The starting design is an 89-residue helical minibinder, set against a PilZ domain-containing protein from a Gammaproteobacteria bacterium.

Target: MTNFSDKPFREKRLFPRIVTQCQVLYRTPESKGWNVARLVDFSAIGMRIECDELLLLETPLSLQVKPCEDKVIPAISAEGRVVRCEPNADLRYEIACKLTKVSPA

Starting design: NLPYISILLINQSPEALENQEKIDNLLEKDKLSKKEMKELRKIGEQFLTKIFKVVEKSKTLSEKQKQEMRDYFKYHVEKAVKEMEEESQ

The two are predicted to dock like this:
Amino acid sequence: MTNFSDKPFREKRLFPRIVTQCQVLYRTPESKGWNVARLVDFSAIGMRIECDELLLLETPLSLQVKPCEDKVIPAISAEGRVVRCEPNADLRYEIACKLTKVSPA
Amino acid sequence: NLPYISILLINQSPEALENQEKIDNLLEKDKLSKKEMKELRKIGEQFLTKIFKVVEKSKTLSEKQKQEMRDYFKYHVEKAVKEMEEESQ
């Protein structure tokens, strides 16, 4: 008899995502300035953030990751777009972004 | 430190970025067909070829760091291919 899933946690990515608690600033085309969010995790092709606003799918984002105390992640500039937006338990939104460009800030 | 450096290196090559995305799409599947498994091996080789050139051209990495990055990239590509082969039998 087999379980529903024998390997529920198989790594499905070539590289593990970097998990961190750094601050990230983001901007949409309609933003007047930078908005603050919390970085959840990060890779070369994707970033998840937690913020106070709902962002529509395909919204372009400019992102700036601020250095934090772990010093593993220096300042980063990134561009991407929203591919998922889900409310979470903290009355905030978890936003998944597909990244098209990552560079040192 | 290696994971962050890898992200910056990959981003220096649009082809490496594209190859990573294609690999990740294949890895999300439970099993691969023979054609898809062949594609995974091919794209993995293409990724390593491109990223090794990026590492070699780097002006900011020491020779020790370059070797660490080559080992890092090779390890992860080989691990991903091997594990997917085992699941796709």

Structures and outcomes here all come from computation, and none has been measured at the bench.

The binder's first helix lays Y4, I7 and L8 across a largely nonpolar patch that includes target I18, F42, A44, P74 and V102. Its second helix runs past target I45 and K98 to the loop spanning target R10 to P16. Binder F47, Y72, F73 and H76, from the third and fourth helices, gather around target F15 in that loop. Each round makes its swaps on the template, the best design up to that point.

## Round 1: N11V/D24Y/L27P

Binder N11 hydrogen-bonds to the backbone of target V102. D24 lies against target R13 and bonds to the L14 backbone, while L27 covers target K12 to L14 and bonds through its own backbone to target R10.

Together, these swaps are predicted to impair binding severely. No reliable pose emerges, so new contacts cannot be read. Proline may distort the second helix, and tyrosine is a poor substitute for a short carboxylate, but the blame cannot be divided.

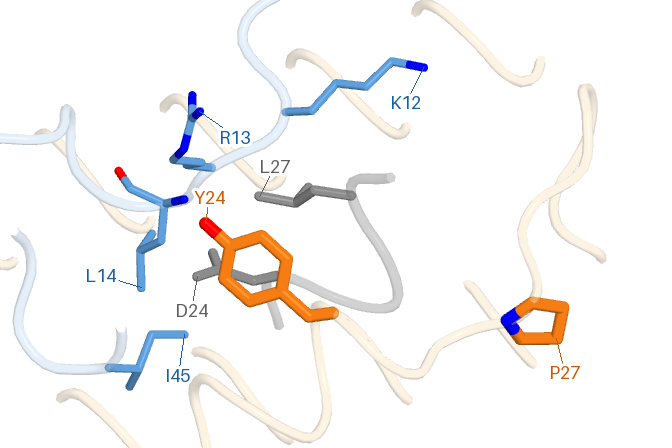
D24Y and L27P, laid onto the earlier design's pose beside target K12, R13 and L14, with old side chains gray, new ones orange and target residues blue. The close-ups each come from a single predicted structure, whose polar contacts are dashed; the description keeps to bonds found in a majority of the models.

## Round 2: L8I/N11R/T60K

Binder L8 rests on target S103 and P104, N11 bonds to the target V102 backbone, and T60 sits in a loop with no lasting target contact.

This variant is expected to come out about level with the template, which stays. I8 only grazes target V102, and K60 remains uninvolved. R11 reaches the backbone of target A44, L99 and T100, so its new hydrogen bonds may offset the packing lost at position 8.

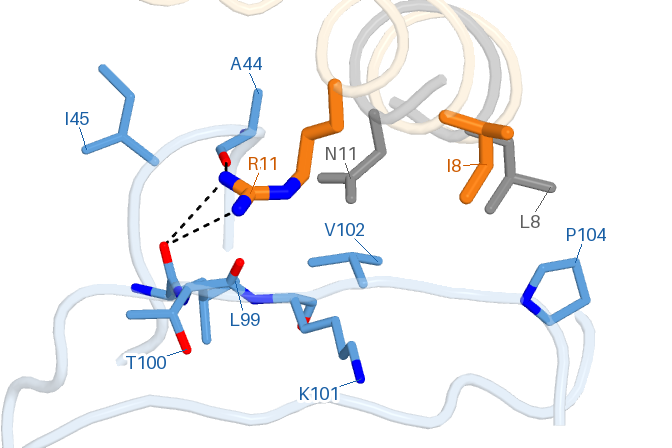
N11R and L8I near target A44, L99, T100, V102 and P104.

## Round 3: N11W/Y72I

Binder N11 lies against target V102, and Y72 is one of the rings around target F15.

What follows for predicted binding is a large impairment, with no dependable pose. Arginine was accommodated at position 11, so length alone is an unlikely explanation. A rigid indole may fit less easily, or isoleucine may leave target F15 poorly covered.

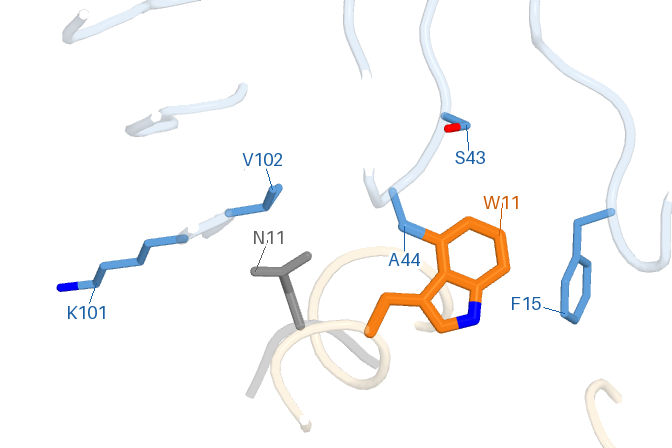
N11W beside target A44, K101 and V102.

## Round 4: I7Q/K29E

Binder I7 sits amid target I18, F42, S43, A44 and V102. K29, in a loop, bonds through its backbone to target R10.

The modelled grip on the target is greatly loosened, and the binder's placement becomes uncertain. Glutamate can offer the same backbone bond as lysine, so the likelier culprit is the polar amide put into the greasy patch at position 7.

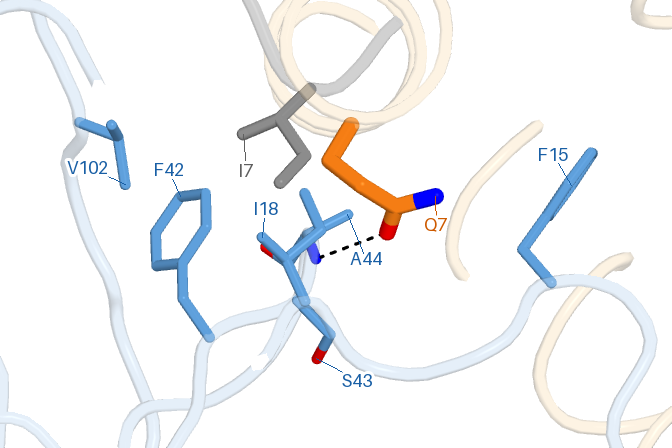
I7Q among target I18, F42, S43, A44 and V102.

## Round 5: N11G/E28Q/K79R

Binder N11 still holds its bond to target V102. E28 only brushes target K12, and K79 has no steady partner.

With these swaps applied, predicted binding is enhanced, and all three enter the template. G11 gives up the bond and scarcely meets target V102, but Q28 now bonds to the backbone of target K12. R79 lies against target E11 and bonds to the backbone of target R13 and L14. Binder L17 also picks up target I45, while H76 leaves target P16. The gain plausibly comes from fastening the target loop by its backbone, though no swap is tested alone.

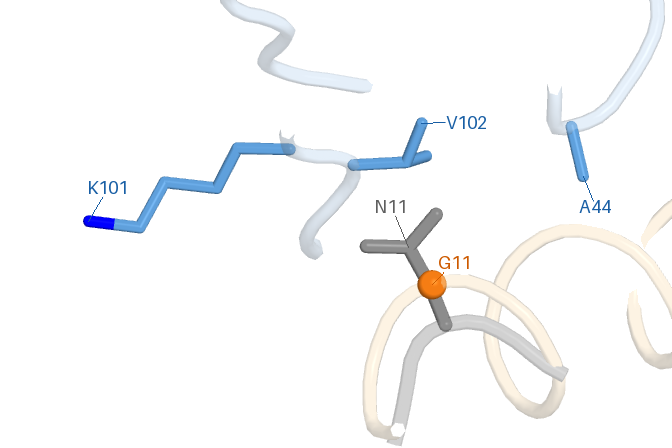
N11G next to target A44, K101 and V102.

## Round 6: E21G/D24P/M84L

Binder E21 forms a salt bridge with target K98, D24 holds target R13 and L14, and M84 leans on target R10.

This combination is computed to weaken binding sharply, and it yields no trustworthy pose. Glycine and proline remove both carboxylates. Both are also poor helix formers, so placing them a turn apart may unsettle the second helix itself.

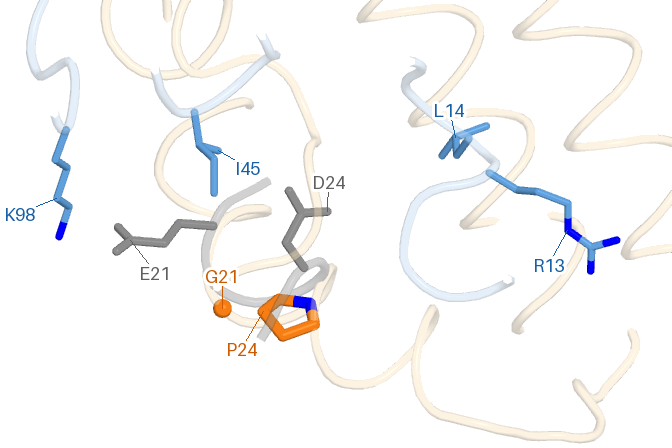
D24P and E21G near target R13, L14, I45 and K98.

## Round 7: I7L/L8Q/H76Y

In the template, binder I7 touches target I18, F42, S43 and A44, L8 touches target S103 and P104, and H76 touches target F15.

The variant should fall far behind the template in predicted binding. L7 trades target I18 for V102, and Y76 adds target P16, but Q8 keeps only a faint contact with target P74. Weaker nonpolar packing along the first helix probably outweighs anything the tyrosine brings.

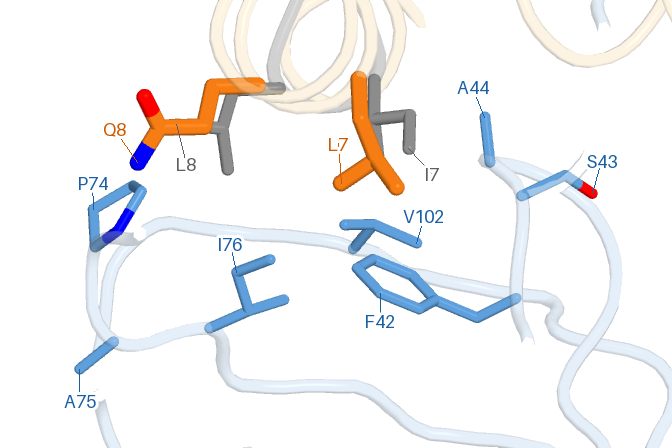
I7L and L8Q beside target F42, A44, P74 and V102.

## Round 8: G11L/E21D/R79Q

Binder G11 is just within reach of target V102, E21 pairs with target K98, and R79 bonds to the backbone of target R13 and L14.

The predicted result is a steep loss of binding. L11 settles on target A44 and V102, but D21 loses the salt bridge and Q79 has no stable contact. Binder L8 also leaves target S103 and P104, and L27 loses its bond to target R10. The shorter side chains at 21 and 79 seem unable to reach their partners, and L11 may nudge the first helix aside.

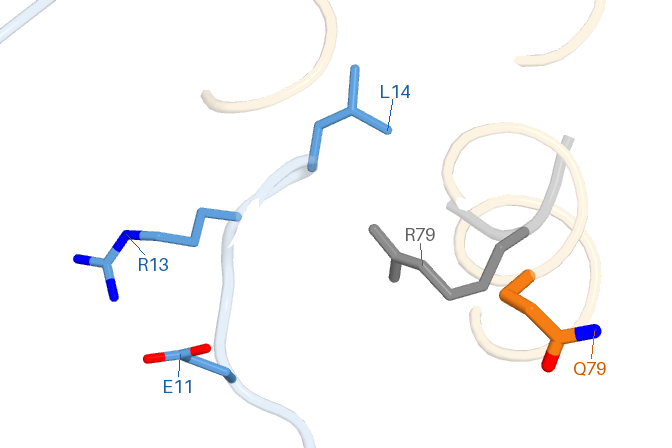
R79Q beside target E11, R13 and L14.

## Round 9: D24E/D30H

Binder D24 bonds to the backbone of target L14, and D30 forms a salt bridge with target K12.

The computed hold on the target becomes much weaker, with no convincing pose. D24E keeps the charge and adds just a methylene, which suggests that this site needs exact geometry. Losing the D30 salt bridge could also be responsible.

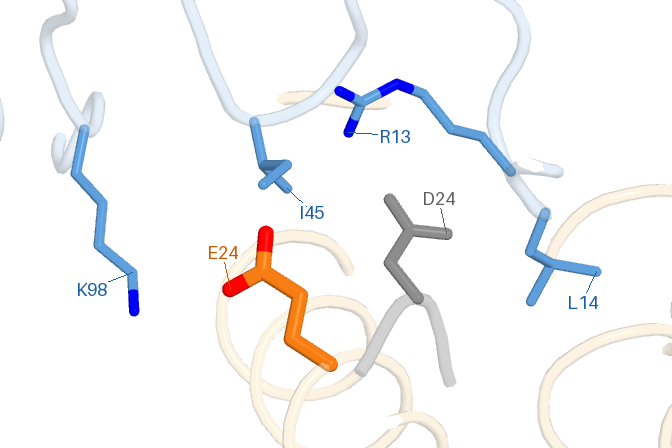
D24E near target R13, L14, I45 and K98.

## Round 10: Q12V/F73N/E87K

Binder Q12 skims target V102, F73 presses on target F15, and E87 lies against target R10.

With these in place, binding is expected to be reduced. V12 stays marginal and N73 still meets target F15, but K87 loses steady contact. Binder L27 and K29 also lose their backbone bonds to target R10. Lysine is probably repelled by this basic loop, and asparagine offers target F15 less nonpolar surface than a ring does.

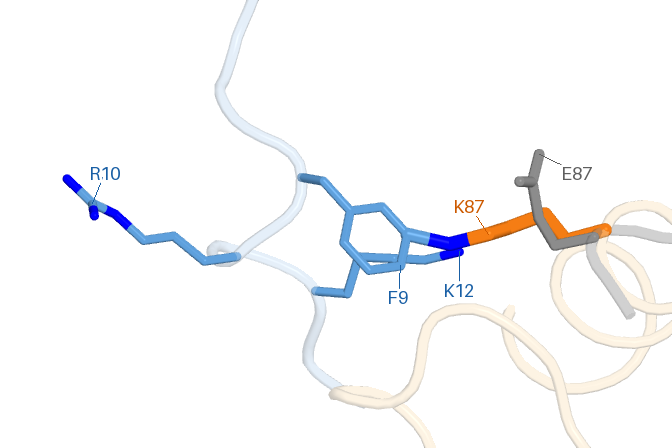
E87K near target F9, R10 and K12.

## Round 11: Y4H/I7L

Binder Y4 spans target I18, F42, I73 and P74, and its neighbour I7 shares target I18 and F42.

The pair is predicted to impair binding. H4 keeps target I18 and I73 but no longer reaches F42 or P74, suggesting that the smaller, more polar ring underfills the site. L7 again exchanges target I18 for V102. Both variants carrying I7L fall behind, although each has another plausible cause.

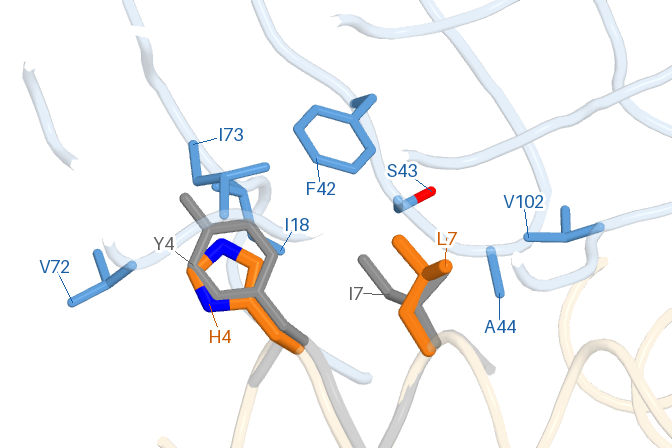
I7L and Y4H against target I18, F42, A44, I73 and V102.

## Round 12: L8F/L17M

Binder L8 rests on target S103 and P104, and L17 on target A44 and I45.

This variant is expected to come out ahead, and it becomes the template. F8 keeps both of leucine's partners and adds target P74 and I76. M17 keeps target I45 and shifts from A44 to T100, while binder L27 slips off target L14. The broad ring likely fills nonpolar space that leucine left open, in keeping with the reduced contact of I8 and Q8, though methionine may share the credit.

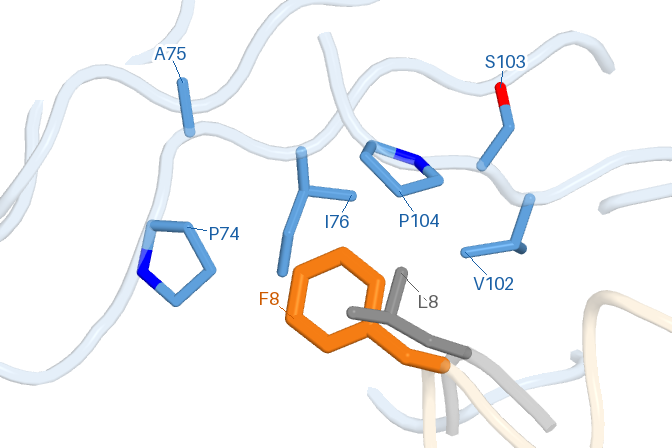
L8F against target P74, I76, S103 and P104.

## Round 13: M17R/Q20A/E21M

Binder M17 lies on target I45 and T100, Q20 on target F15 and I45, and E21 pairs with target K98.

What follows in the model is a large drop in binding. R17 and A20 make only glancing contacts. M21 lies against target I45 and K98 but cannot form a salt bridge. The second helix probably loses both close packing and charge complementarity, which small gains elsewhere fail to repay.

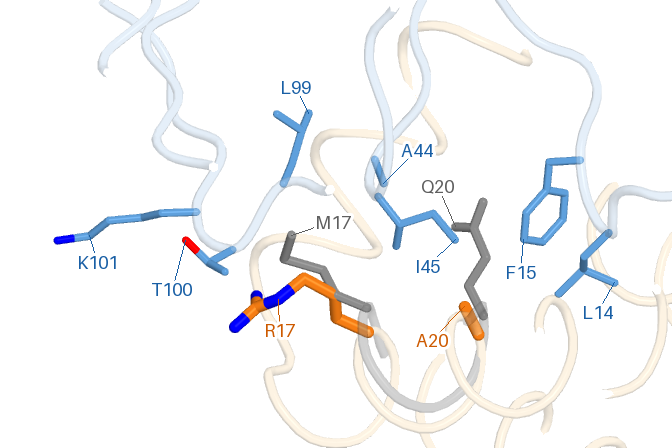
M17R and Q20A near target L14, F15, I45 and T100.

## Round 14: N1E/D24Q/R79L

Binder N1 hardly touches target V72, while D24 and R79 both bond to the backbone of the target loop at L14.

The predicted grip is loosened drastically, and no credible pose remains. Leucine's side chain cannot hydrogen-bond, and glutamine is longer than aspartate and uncharged. Disturbing both holds on the same stretch of backbone is a likelier cause than changing the binder's terminus.

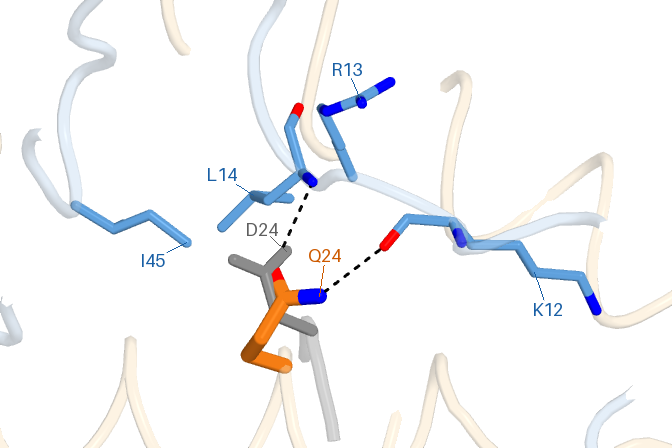
D24Q beside target K12, R13, L14 and I45.

## Round 15: P3E/Q20E/M84A

Binder P3 sits on target I18, Q20 lies against target F15 and I45, and M84 now only grazes target R10.

With these swaps, modelled binding is enhanced, and all three are carried forward. E20 keeps glutamine's partners, E3 barely reaches target I18, and A84 has no steady contact. Binder E87 gains a salt bridge with target K12 and E21 packs against target K98, while L27 loses its bond to target R10 and R79 leaves target E11. The contacts do not clearly explain the gain, though extra negative charge may suit this basic surface.

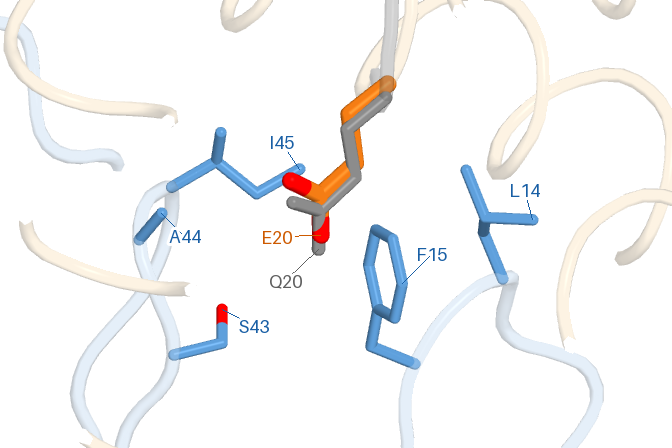
Q20E near target L14, F15, A44 and I45.

## Round 16: N25D/S58N

Neither binder N25, in the second helix, nor S58, in a loop, has a lasting contact with the target.

These swaps are predicted to leave binding essentially unchanged, and the template stays. Both new residues remain off the interface, which probably explains the indifference. Binder E21 loses its packing against target K98 at no evident cost.

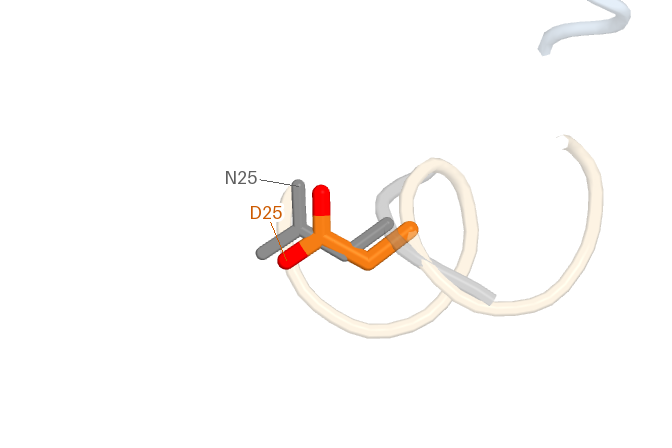
N25D, with no target residue close enough to be drawn.

## The resulting design

The best design is the one from round 15, carrying P3E/L8F/N11G/L17M/Q20E/E28Q/K79R/M84A. It is predicted to bind far better than the starting design, with a confidently modelled interface.

Final design: NLEYISIFLIGQSPEAMENEEKIDNLLQKDKLSKKEMKELRKIGEQFLTKIFKVVEKSKTLSEKQKQEMRDYFKYHVERAVKEAEEESQ

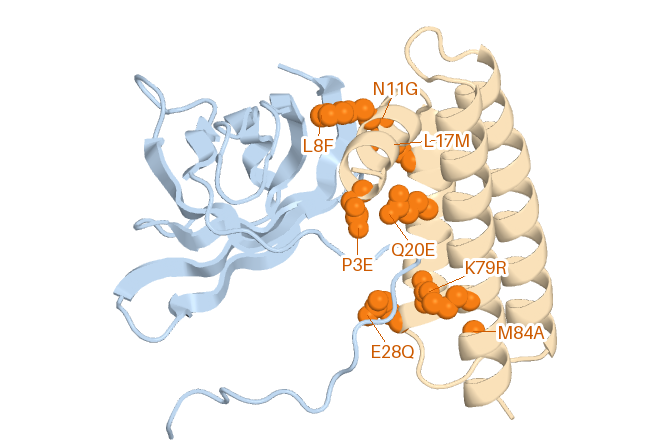
The whole final complex, with the target pale blue, the binder pale orange and the side chains that differ from the start as orange spheres.

## What this target wants

Since swaps always came in groups, preferences at single positions are inferences. On the first helix, the predictions favor broad nonpolar cover of target I18, F42, A44, P74, I76 and P104, supplied by aromatic rings at binder positions 4 and 8 and isoleucine at 7. Position 11 can do without its original hydrogen bond, but variants with valine, leucine or tryptophan there fared badly.

On the second helix, they favor methionine at 17 and a side chain at 20 long enough to meet target I45, with glutamate at 21 to reach target K98. The target loop appears best held by its backbone, through binder D24, Q28 and R79, with acidic D30 and E87 facing its positive charges and binder F47, Y72, F73 and H76 enclosing target F15. D24 deserves particular care, as every variant that replaced it lost a reliable pose.

The predictions argue against polar side chains at binder positions 7 and 8, shorter ones at 21 and 79, positive charge at 87, and proline within the second helix.